How does a protein grip a surface where oily and charged side chains sit side by side? The helices at this site present aromatic rings next to glutamates and an arginine, so a binder has to cover the greasy parts without leaving buried polar groups unpartnered.

The target is a DUF6953 family protein from Pseudomonadota, possibly a single domain of it: MKATASDAAAWMKNFIESNAILYQEVAVGEIIRQFGDHLSTVNSNGNLAISAAVLKVFNTITGNDVVWVRSERMWRKRQPYDSPGRQQP

Our starting binder is a nanobody: QVQLQESGGGLVQAGGSLRLSCAGSGRLSDYEFVAWFRQAPGKEREFVSSIYFDNGLTVYRDSVKGRFTIARDNAANAVYLQMNSLKPEDTAVYYCAAYDRPTNKLYWGQGTQVTVSS

Modelled complex:
């Protein structure tokens, strides 16, 4: 049986809980290795990325508690200094 | 749990090269991957490169592709980061980390300073 988008998203959430920060490059590599390359995609730049299905579930199960830091290409727990919303510069 | 120690940092002129080493108190090949991260003053820590021990798969941050090479040496129980064509923006403290999949934990070294002068 193939691993699901929910399996990969749960791993992402648990990784952040254990390690505080999850870099996109780490996430895509581990998702491919643990759950399979069907949960990855190739973006418009030709680079490996996490599938939209995984990110949809991840965004849902982490809600406002996790932010995306665009400049560092990583997720981390929300901090008091963060702007409203999931996206941070 | 493994204890990691980086070495090989220092001061180098732009265009120069350095080789960083990450040595472990326990067998590094028991871990899923070893990765290098770096942190410049006033910035958040960023991913640089990783290597998986079972198949040698490597991953690089785009800004270091073609300039940096990660390699493993199981006999020496070490992972290396060969840094070529260094730029002032590569100046940072470099950390290695080993990922233990069963505990879902990264174990971090203490860091080694790399300074690239223009």
């Amino acid at each position: 049986m193939k691993a699901t988008a929910s399996d990969a998203a749960a791993w992402m959430k648990n990784f952040i809980e254990s390690n505080a920060i999850l870099y996109q490059e780490v996430a895509v590599g581990e998702i491919i290795r643990q759950f399979g390359d069907h949960l990855s995609t190739v973006n418009s730049n030709g680079n490996l990325a996490i599938s939209a299905a995984v990110l949809k579930v991840f965004n849902t199960i982490t809600g406002n508690d996790v932010v995306w830091v665009r400049s560092e290409r990583m997720w981390r727990k929300r901090q008091p200094y963060d702007s409203p919303g999931r996206q941070q510069p | 749990q493994v204890q990691l120690q980086e070495s090989g940092g220092g001061l180098v002129q732009a265009g120069g090269s350095l080789r960083l080493s990450c040595a472990g108190s326990g067998r590094l090949s028991d871990y899923e991957f070893v990765a290098w991260f770096r942190q410049a003053p006033g910035k958040e820590r960023e991913f640089v490169s990783s290597i998986y021990f079972d198949n040698g798969l490597t991953v690089y941050r785009d800004s270091v592709k073609g300039r940096f090479t990660i390699a493993r040496d199981n006999a020496a129980n070490a992972v290396y980061l060969q840094m070529n064509s260094l730029k002032p923006e590569d100046t940072a403290v470099y950390y290695c980390a080993a990922y233990d999949r069963p505990t879902n934990k990264l174990y971090w070294g203490q860091g080694t300073q790399v300074t690239v002068s223009s």

Numbering runs sequentially along each chain, without an antibody scheme. Every structure here is predicted, and every verdict on binding is computed from those structures, not measured. We compare each candidate with the baseline, the best design so far.

## Candidate 1: E32Q, Y99N, L106H

The binder's Glu32, in CDR1, forms a salt bridge with target Arg33. In CDR3, Tyr99 hydrogen-bonds to target Trp11 and, like Leu106, rests against target Phe15. Computed binding drops sharply, and no reliable pose emerges. Making the cover over Phe15 more polar may contribute.

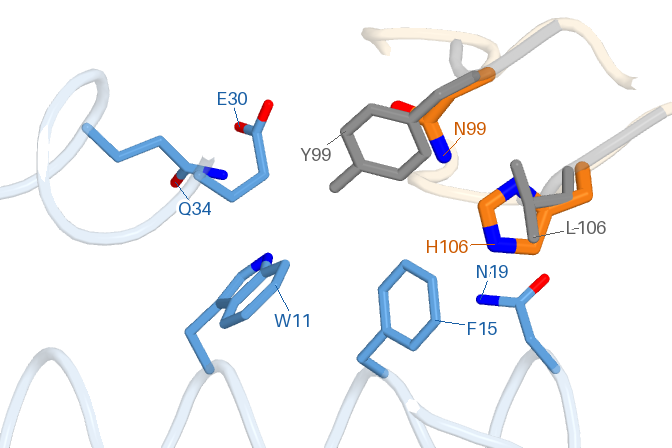
L106H and Y99N, overlaid on the baseline pose near target Trp11, Phe15 and Asn19, with old side chains gray, new ones orange and target residues blue. Each close-up shows one of several predicted models, with close polar atoms joined by dashes; the description keeps to bonds found in a majority of the models.

## Candidate 2: F33R, K105L

Binder Phe33 lies against target Val26 and Glu30, while Lys105 only grazes the target. This candidate ranks far lower and cannot be placed with confidence. Arginine might pair with a glutamate, but probably makes a poor neighbor for valine.

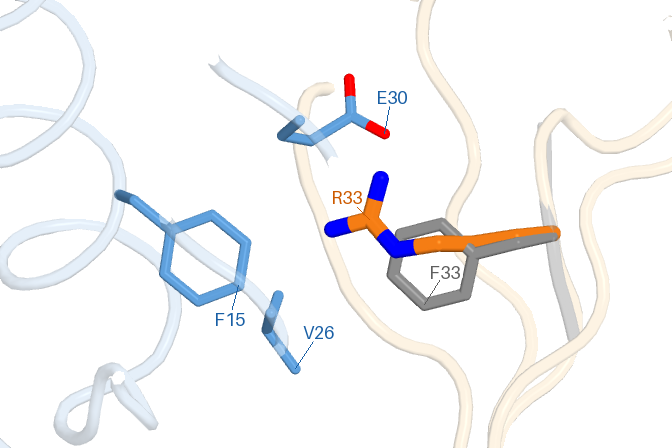
F33R, overlaid on the baseline pose, with target Phe15, Val26 and Glu30.

## Candidate 3: Y52R, N55S

In CDR2, Tyr52 hydrogen-bonds to target Glu30 and leans on target Arg33, to which binder Asn55 also hydrogen-bonds. The pair is predicted to destabilize the complex severely, leaving its geometry uncertain. Repulsion between the new arginine and Arg33 is one possibility.

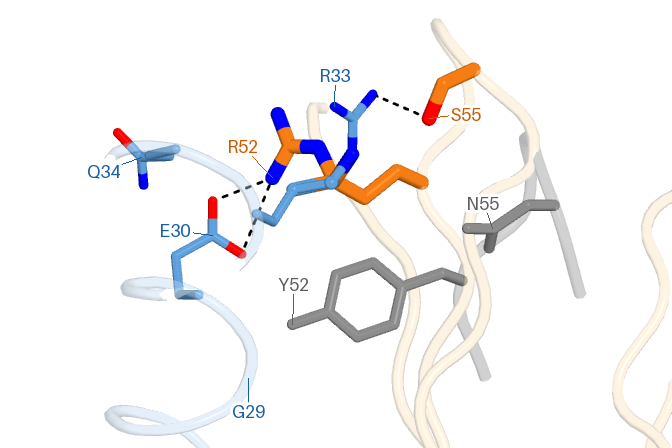
Y52R and N55S beside target Glu30 and Arg33.

## Candidate 4: F33H, L106E

Binder Phe33 covers target Val26, and binder Leu106 contacts target Phe15 and Asn19. Computed binding goes far down, with no dependable pose. Both substitutions put polar groups against hydrophobic surface, a likely cost.

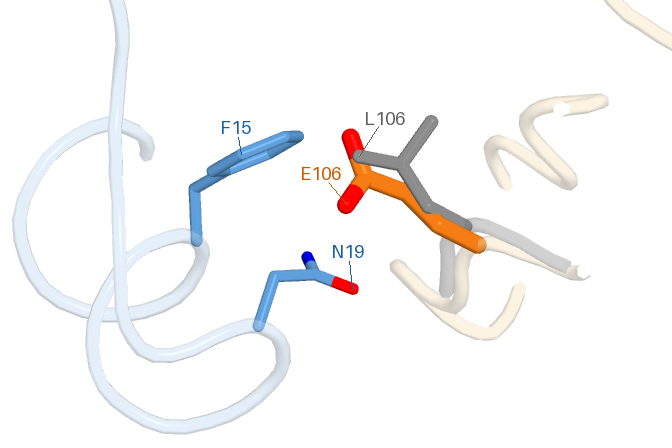
L106E, overlaid on the baseline pose, with target Phe15 and Asn19.

## Candidate 5: Y52L, N55S

Again we replace the binder's Tyr52 and Asn55, partners of target Glu30 and Arg33. The result ranks much lower, and its placement is unresolved. Leucine offers neither a flat ring nor a hydrogen-bond donor, though N55S may share the blame.

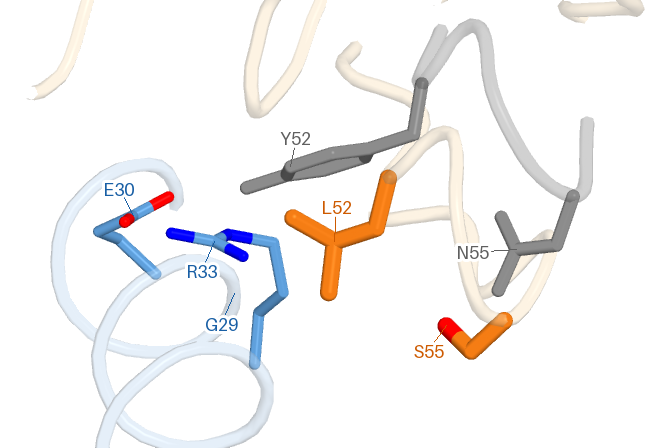
Y52L and N55S near target Gly29, Glu30 and Arg33.

## Candidate 6: Y52Q, N104Q

Alongside Tyr52, the partner of target Glu30, we change binder Asn104, which hydrogen-bonds to the backbone of target Asn14. Computed binding falls steeply, and the model settles on no trustworthy arrangement. Glutamine can hydrogen-bond, but may be too flexible at 52 or too long at 104.

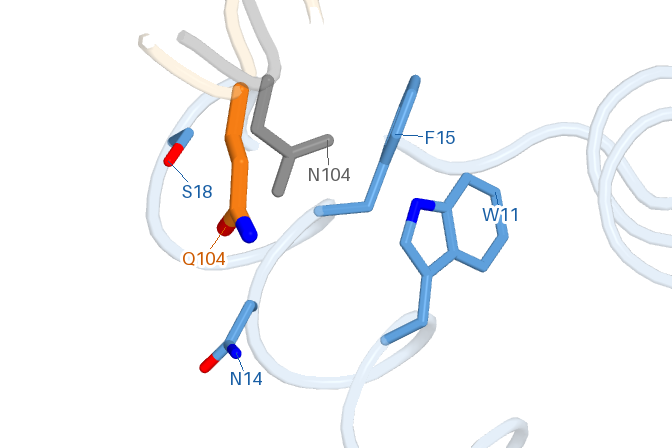
N104Q with target Trp11, Asn14, Phe15 and Ser18.

## Candidate 7: Y52F, K105E, L106V

These substitutions affect binder Tyr52, bonded to target Glu30, the peripheral Lys105, and Leu106, which touches target Phe15. Together they are predicted to destabilize the complex greatly, and no convincing pose remains. The lost tyrosine hydroxyl could matter, but so could either CDR3 change.

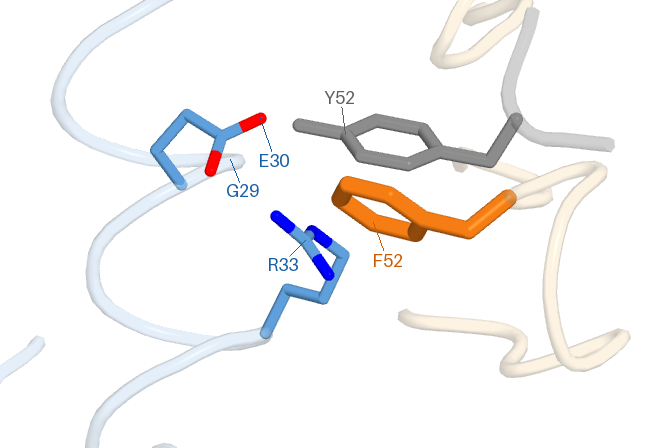
Y52F beside target Gly29, Glu30 and Arg33.

## Candidate 8: F33L, N55D, R101G

Binder Phe33 meets target Val26, Asn55 meets target Arg33, and Arg101 forms a salt bridge with target Glu30 while touching Gln34. The candidate ranks far below the baseline, without a credible pose. Shrinking positions 33 and 101 plausibly removes too much packing.

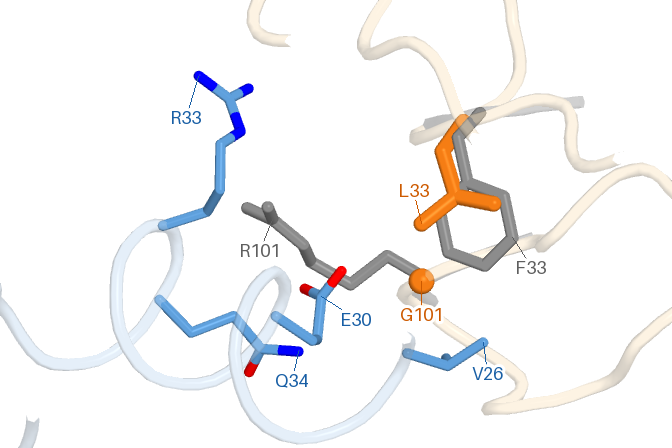
R101G and F33L with target Val26, Glu30, Arg33 and Gln34.

## Candidate 9: T58K, R101T

Binder Thr58 has no lasting target contact, whereas Arg101 reaches target Glu30 and Gln34. Down goes computed binding, by a wide margin, and the pose is unreliable. Threonine may be too short to replace arginine, although the added lysine is not cleared.

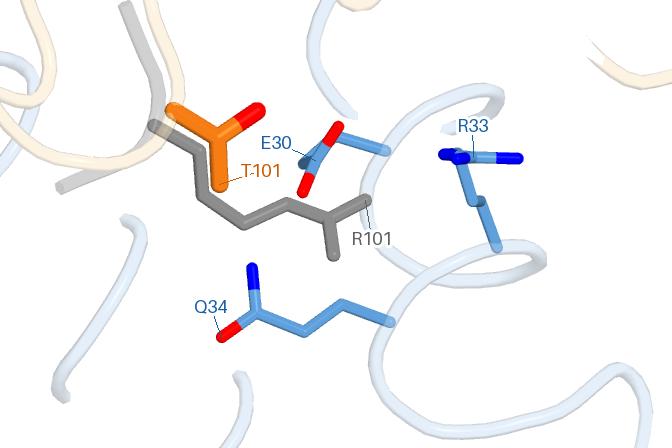
R101T near target Glu30, Arg33 and Gln34.

## Candidate 10: Y52K, N55L

We return to binder Tyr52 and Asn55, which both contact target Arg33. This version ranks far lower, with no well-defined complex. Lysine brings positive charge toward that arginine and leucine cannot hydrogen-bond to it, so either could be responsible.

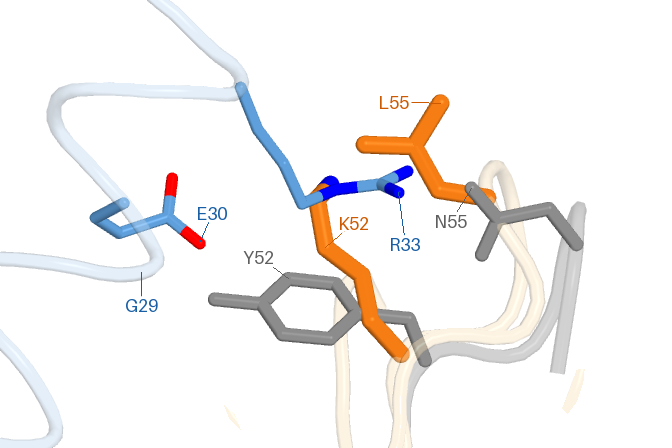
Y52K and N55L, overlaid on the baseline pose, with target Glu30 and Arg33.

## Candidate 11: D30S, Y52W

Binder Asp30 makes no steady contact, while Tyr52 engages target Glu30 and Arg33. Computed binding goes up substantially, and both substitutions enter the baseline.

Trp52 keeps a hydrogen bond to Glu30 and spreads across target Val26, Gly29, Glu30 and Arg33. Nearby, binder Leu57 and Val59 pick up contacts. Glycine likely leaves room on the helix for the broad indole, which still supplies a donor. Ser30 stays out of contact, so tryptophan is the likelier cause, though it is not tested alone.

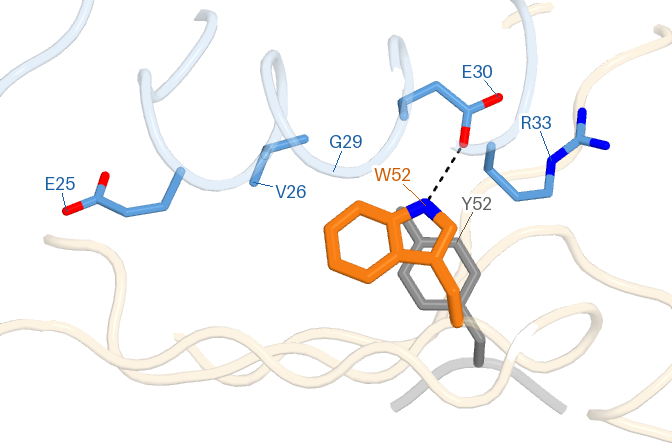
Y52W against target Val26, Gly29, Glu30 and Arg33.

## Candidate 12: F33W, Y99G, L106Y

Binder Phe33 contacts target Val26 and Glu30, Tyr99 bonds to target Trp11, and Leu106 sits on target Phe15. The combination ranks lower. Trp33 preserves its contacts and Tyr106 reaches target Tyr23 and Val26, but Gly99 loses touch, and framework Arg45 and Phe47 release Tyr23. Those losses may outweigh the gains.

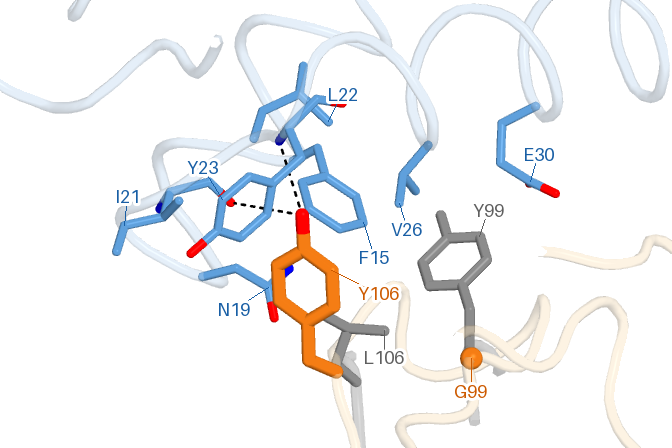
L106Y and Y99G with target Phe15, Asn19, Tyr23 and Val26.

## Candidate 13: E32S, Y99T

Binder Glu32 pairs with target Arg33 but sits close to the like-charged target Glu30. Tyr99 contacts target Trp11, Phe15 and Glu30. The substitutions are predicted to stabilize the complex, and this becomes the baseline.

Ser32 hydrogen-bonds to Glu30, while Thr99 retains only Phe15. Binder Trp108 meets target Tyr23 as Arg45 and Phe47 let go. Replacing repulsion with a hydrogen bond may more than repay the lost salt bridge.

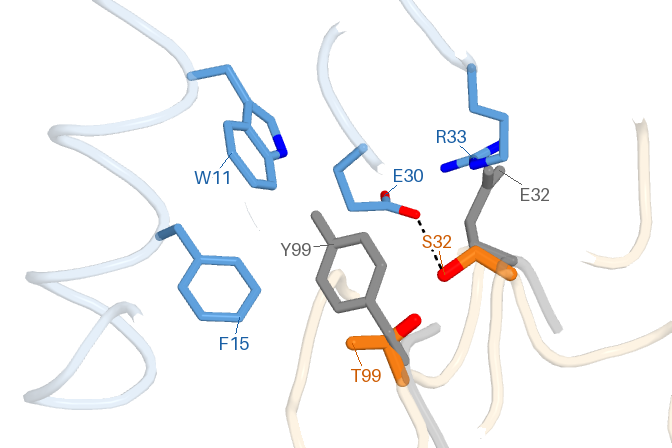
E32S and Y99T near target Trp11, Phe15, Glu30 and Arg33.

## Candidate 14: W52R, N55F

Binder Trp52 covers target Val26, Gly29 and Arg33, and Asn55 now merely brushes target Ile32 and Arg33. Computed binding plunges, and the pose becomes uncertain. Losing the indole's broad face seems the likeliest explanation.

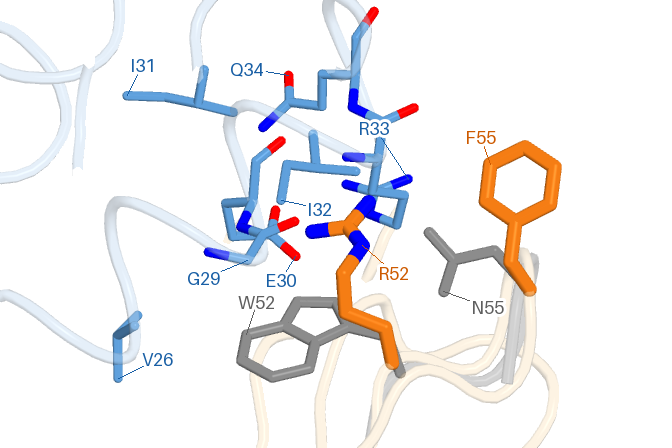
W52R and N55F, overlaid on the baseline pose, with target Gly29, Glu30, Ile32 and Arg33.

## Candidate 15: S32D, F33N

Binder Ser32 bonds to target Glu30, and Phe33 rests on target Val26. The candidate ranks much lower, lacking a believable pose. Aspartate probably revives the repulsion, while asparagine gives up hydrophobic cover.

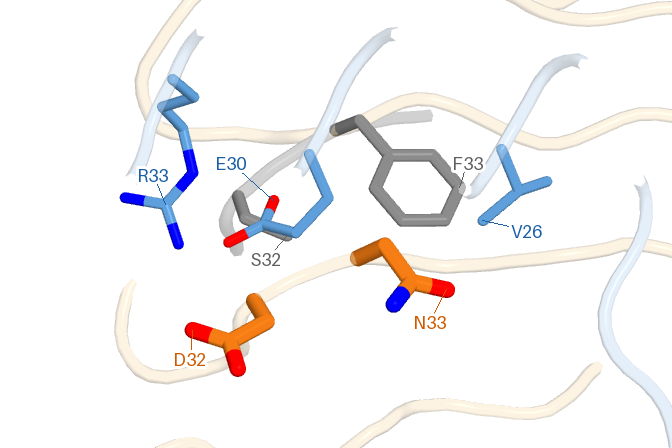
S32D and F33N beside target Val26, Glu30 and Arg33.

## Candidate 16: R101S, L106Y

In this baseline, binder Arg101 has lost its salt bridge and lies near target Arg33, while Leu106 contacts target Asn19. Strong destabilization of the complex is predicted. Ser101 hydrogen-bonds to Arg33 and Tyr106 reaches target Phe15, but binder Thr99 and Trp108 lose their packing. These contacts do not readily explain so large a drop.

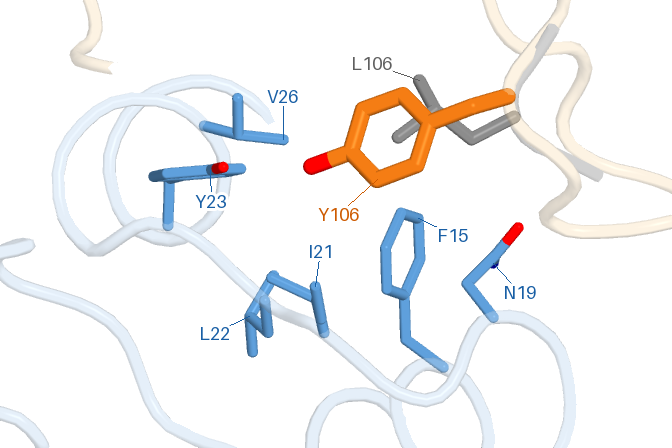
L106Y with target Phe15, Asn19 and Tyr23.

## Candidate 17: W52N, N104W

Binder Trp52 spans the target helix around Gly29, and Asn104 nestles against target Trp11 and Phe15. Computed binding goes down heavily, with no secure placement. Asparagine likely covers too little at 52, and tryptophan may crowd 104.

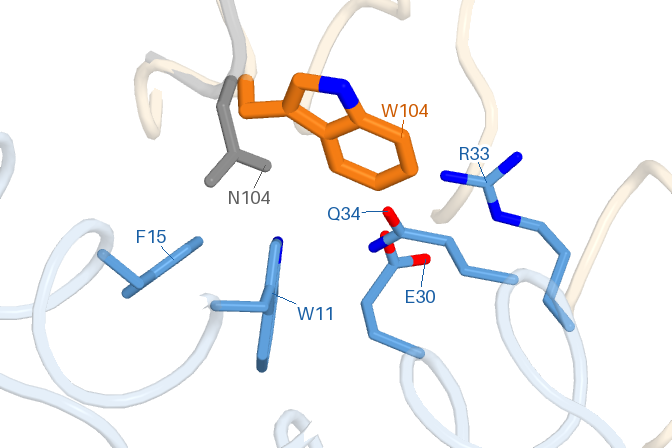
N104W, overlaid on the baseline pose, with target Trp11 and Phe15.

## Candidate 18: T99Y, R101Y, T103S

Binder Thr99 touches target Phe15, Arg101 sits near the like-charged target Arg33, and Thr103 has no stable contact. This candidate ranks higher, and we keep all three substitutions.

The restored Tyr99 hydrogen-bonds to target Trp11 and packs against Trp11, Phe15 and Glu30. Tyr101 lies on target Gln34, and framework Arg45 and Phe47 regain target Tyr23. Removing charge while keeping bulk at 101 plausibly helps, but the contributions cannot be separated.

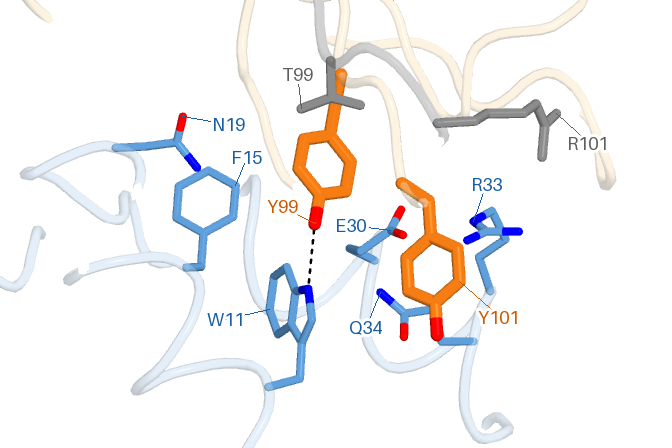
T99Y and R101Y with target Trp11, Phe15, Glu30, Arg33 and Gln34.

## What this target wants

Candidate 18 is the best design overall. It carries D30S, E32S, Y52W, R101Y and T103S, has a confidently predicted interface, and ranks far above the start.

Its sequence is: QVQLQESGGGLVQAGGSLRLSCAGSGRLSSYSFVAWFRQAPGKEREFVSSIWFDNGLTVYRDSVKGRFTIARDNAANAVYLQMNSLKPEDTAVYYCAAYDYPSNKLYWGQGTQVTVSS

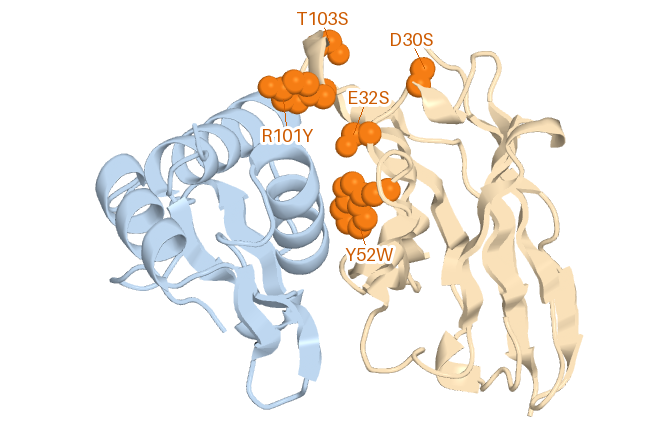
The whole final complex, with the target pale blue, the binder pale orange and side chains that differ from the start as orange spheres.

The predictions favor aromatic side chains that combine packing with hydrogen bonding. At binder position 52, that means tryptophan, lying over target Gly29 and bonding to Glu30. They favor tyrosine at 99, facing target Trp11 and Phe15, although threonine is tolerated, and tyrosine at 101 against target Gln34. Position 33 appears to need a large hydrophobic ring over target Val26, and position 32 suits a small, neutral serine beside target Glu30 and Arg33.

The favored design also retains binder Asp54, salt-bridged to target Arg33, Asn104 and Leu106 along target Asn19, and framework Phe37, Arg45 and Phe47 around target Tyr23.

The predictions discourage negative charge at binder position 32, polar replacements at 33, nonaromatic or donor-free side chains at 52, and small ones at 101. Because every candidate combines substitutions, each preference remains an inference.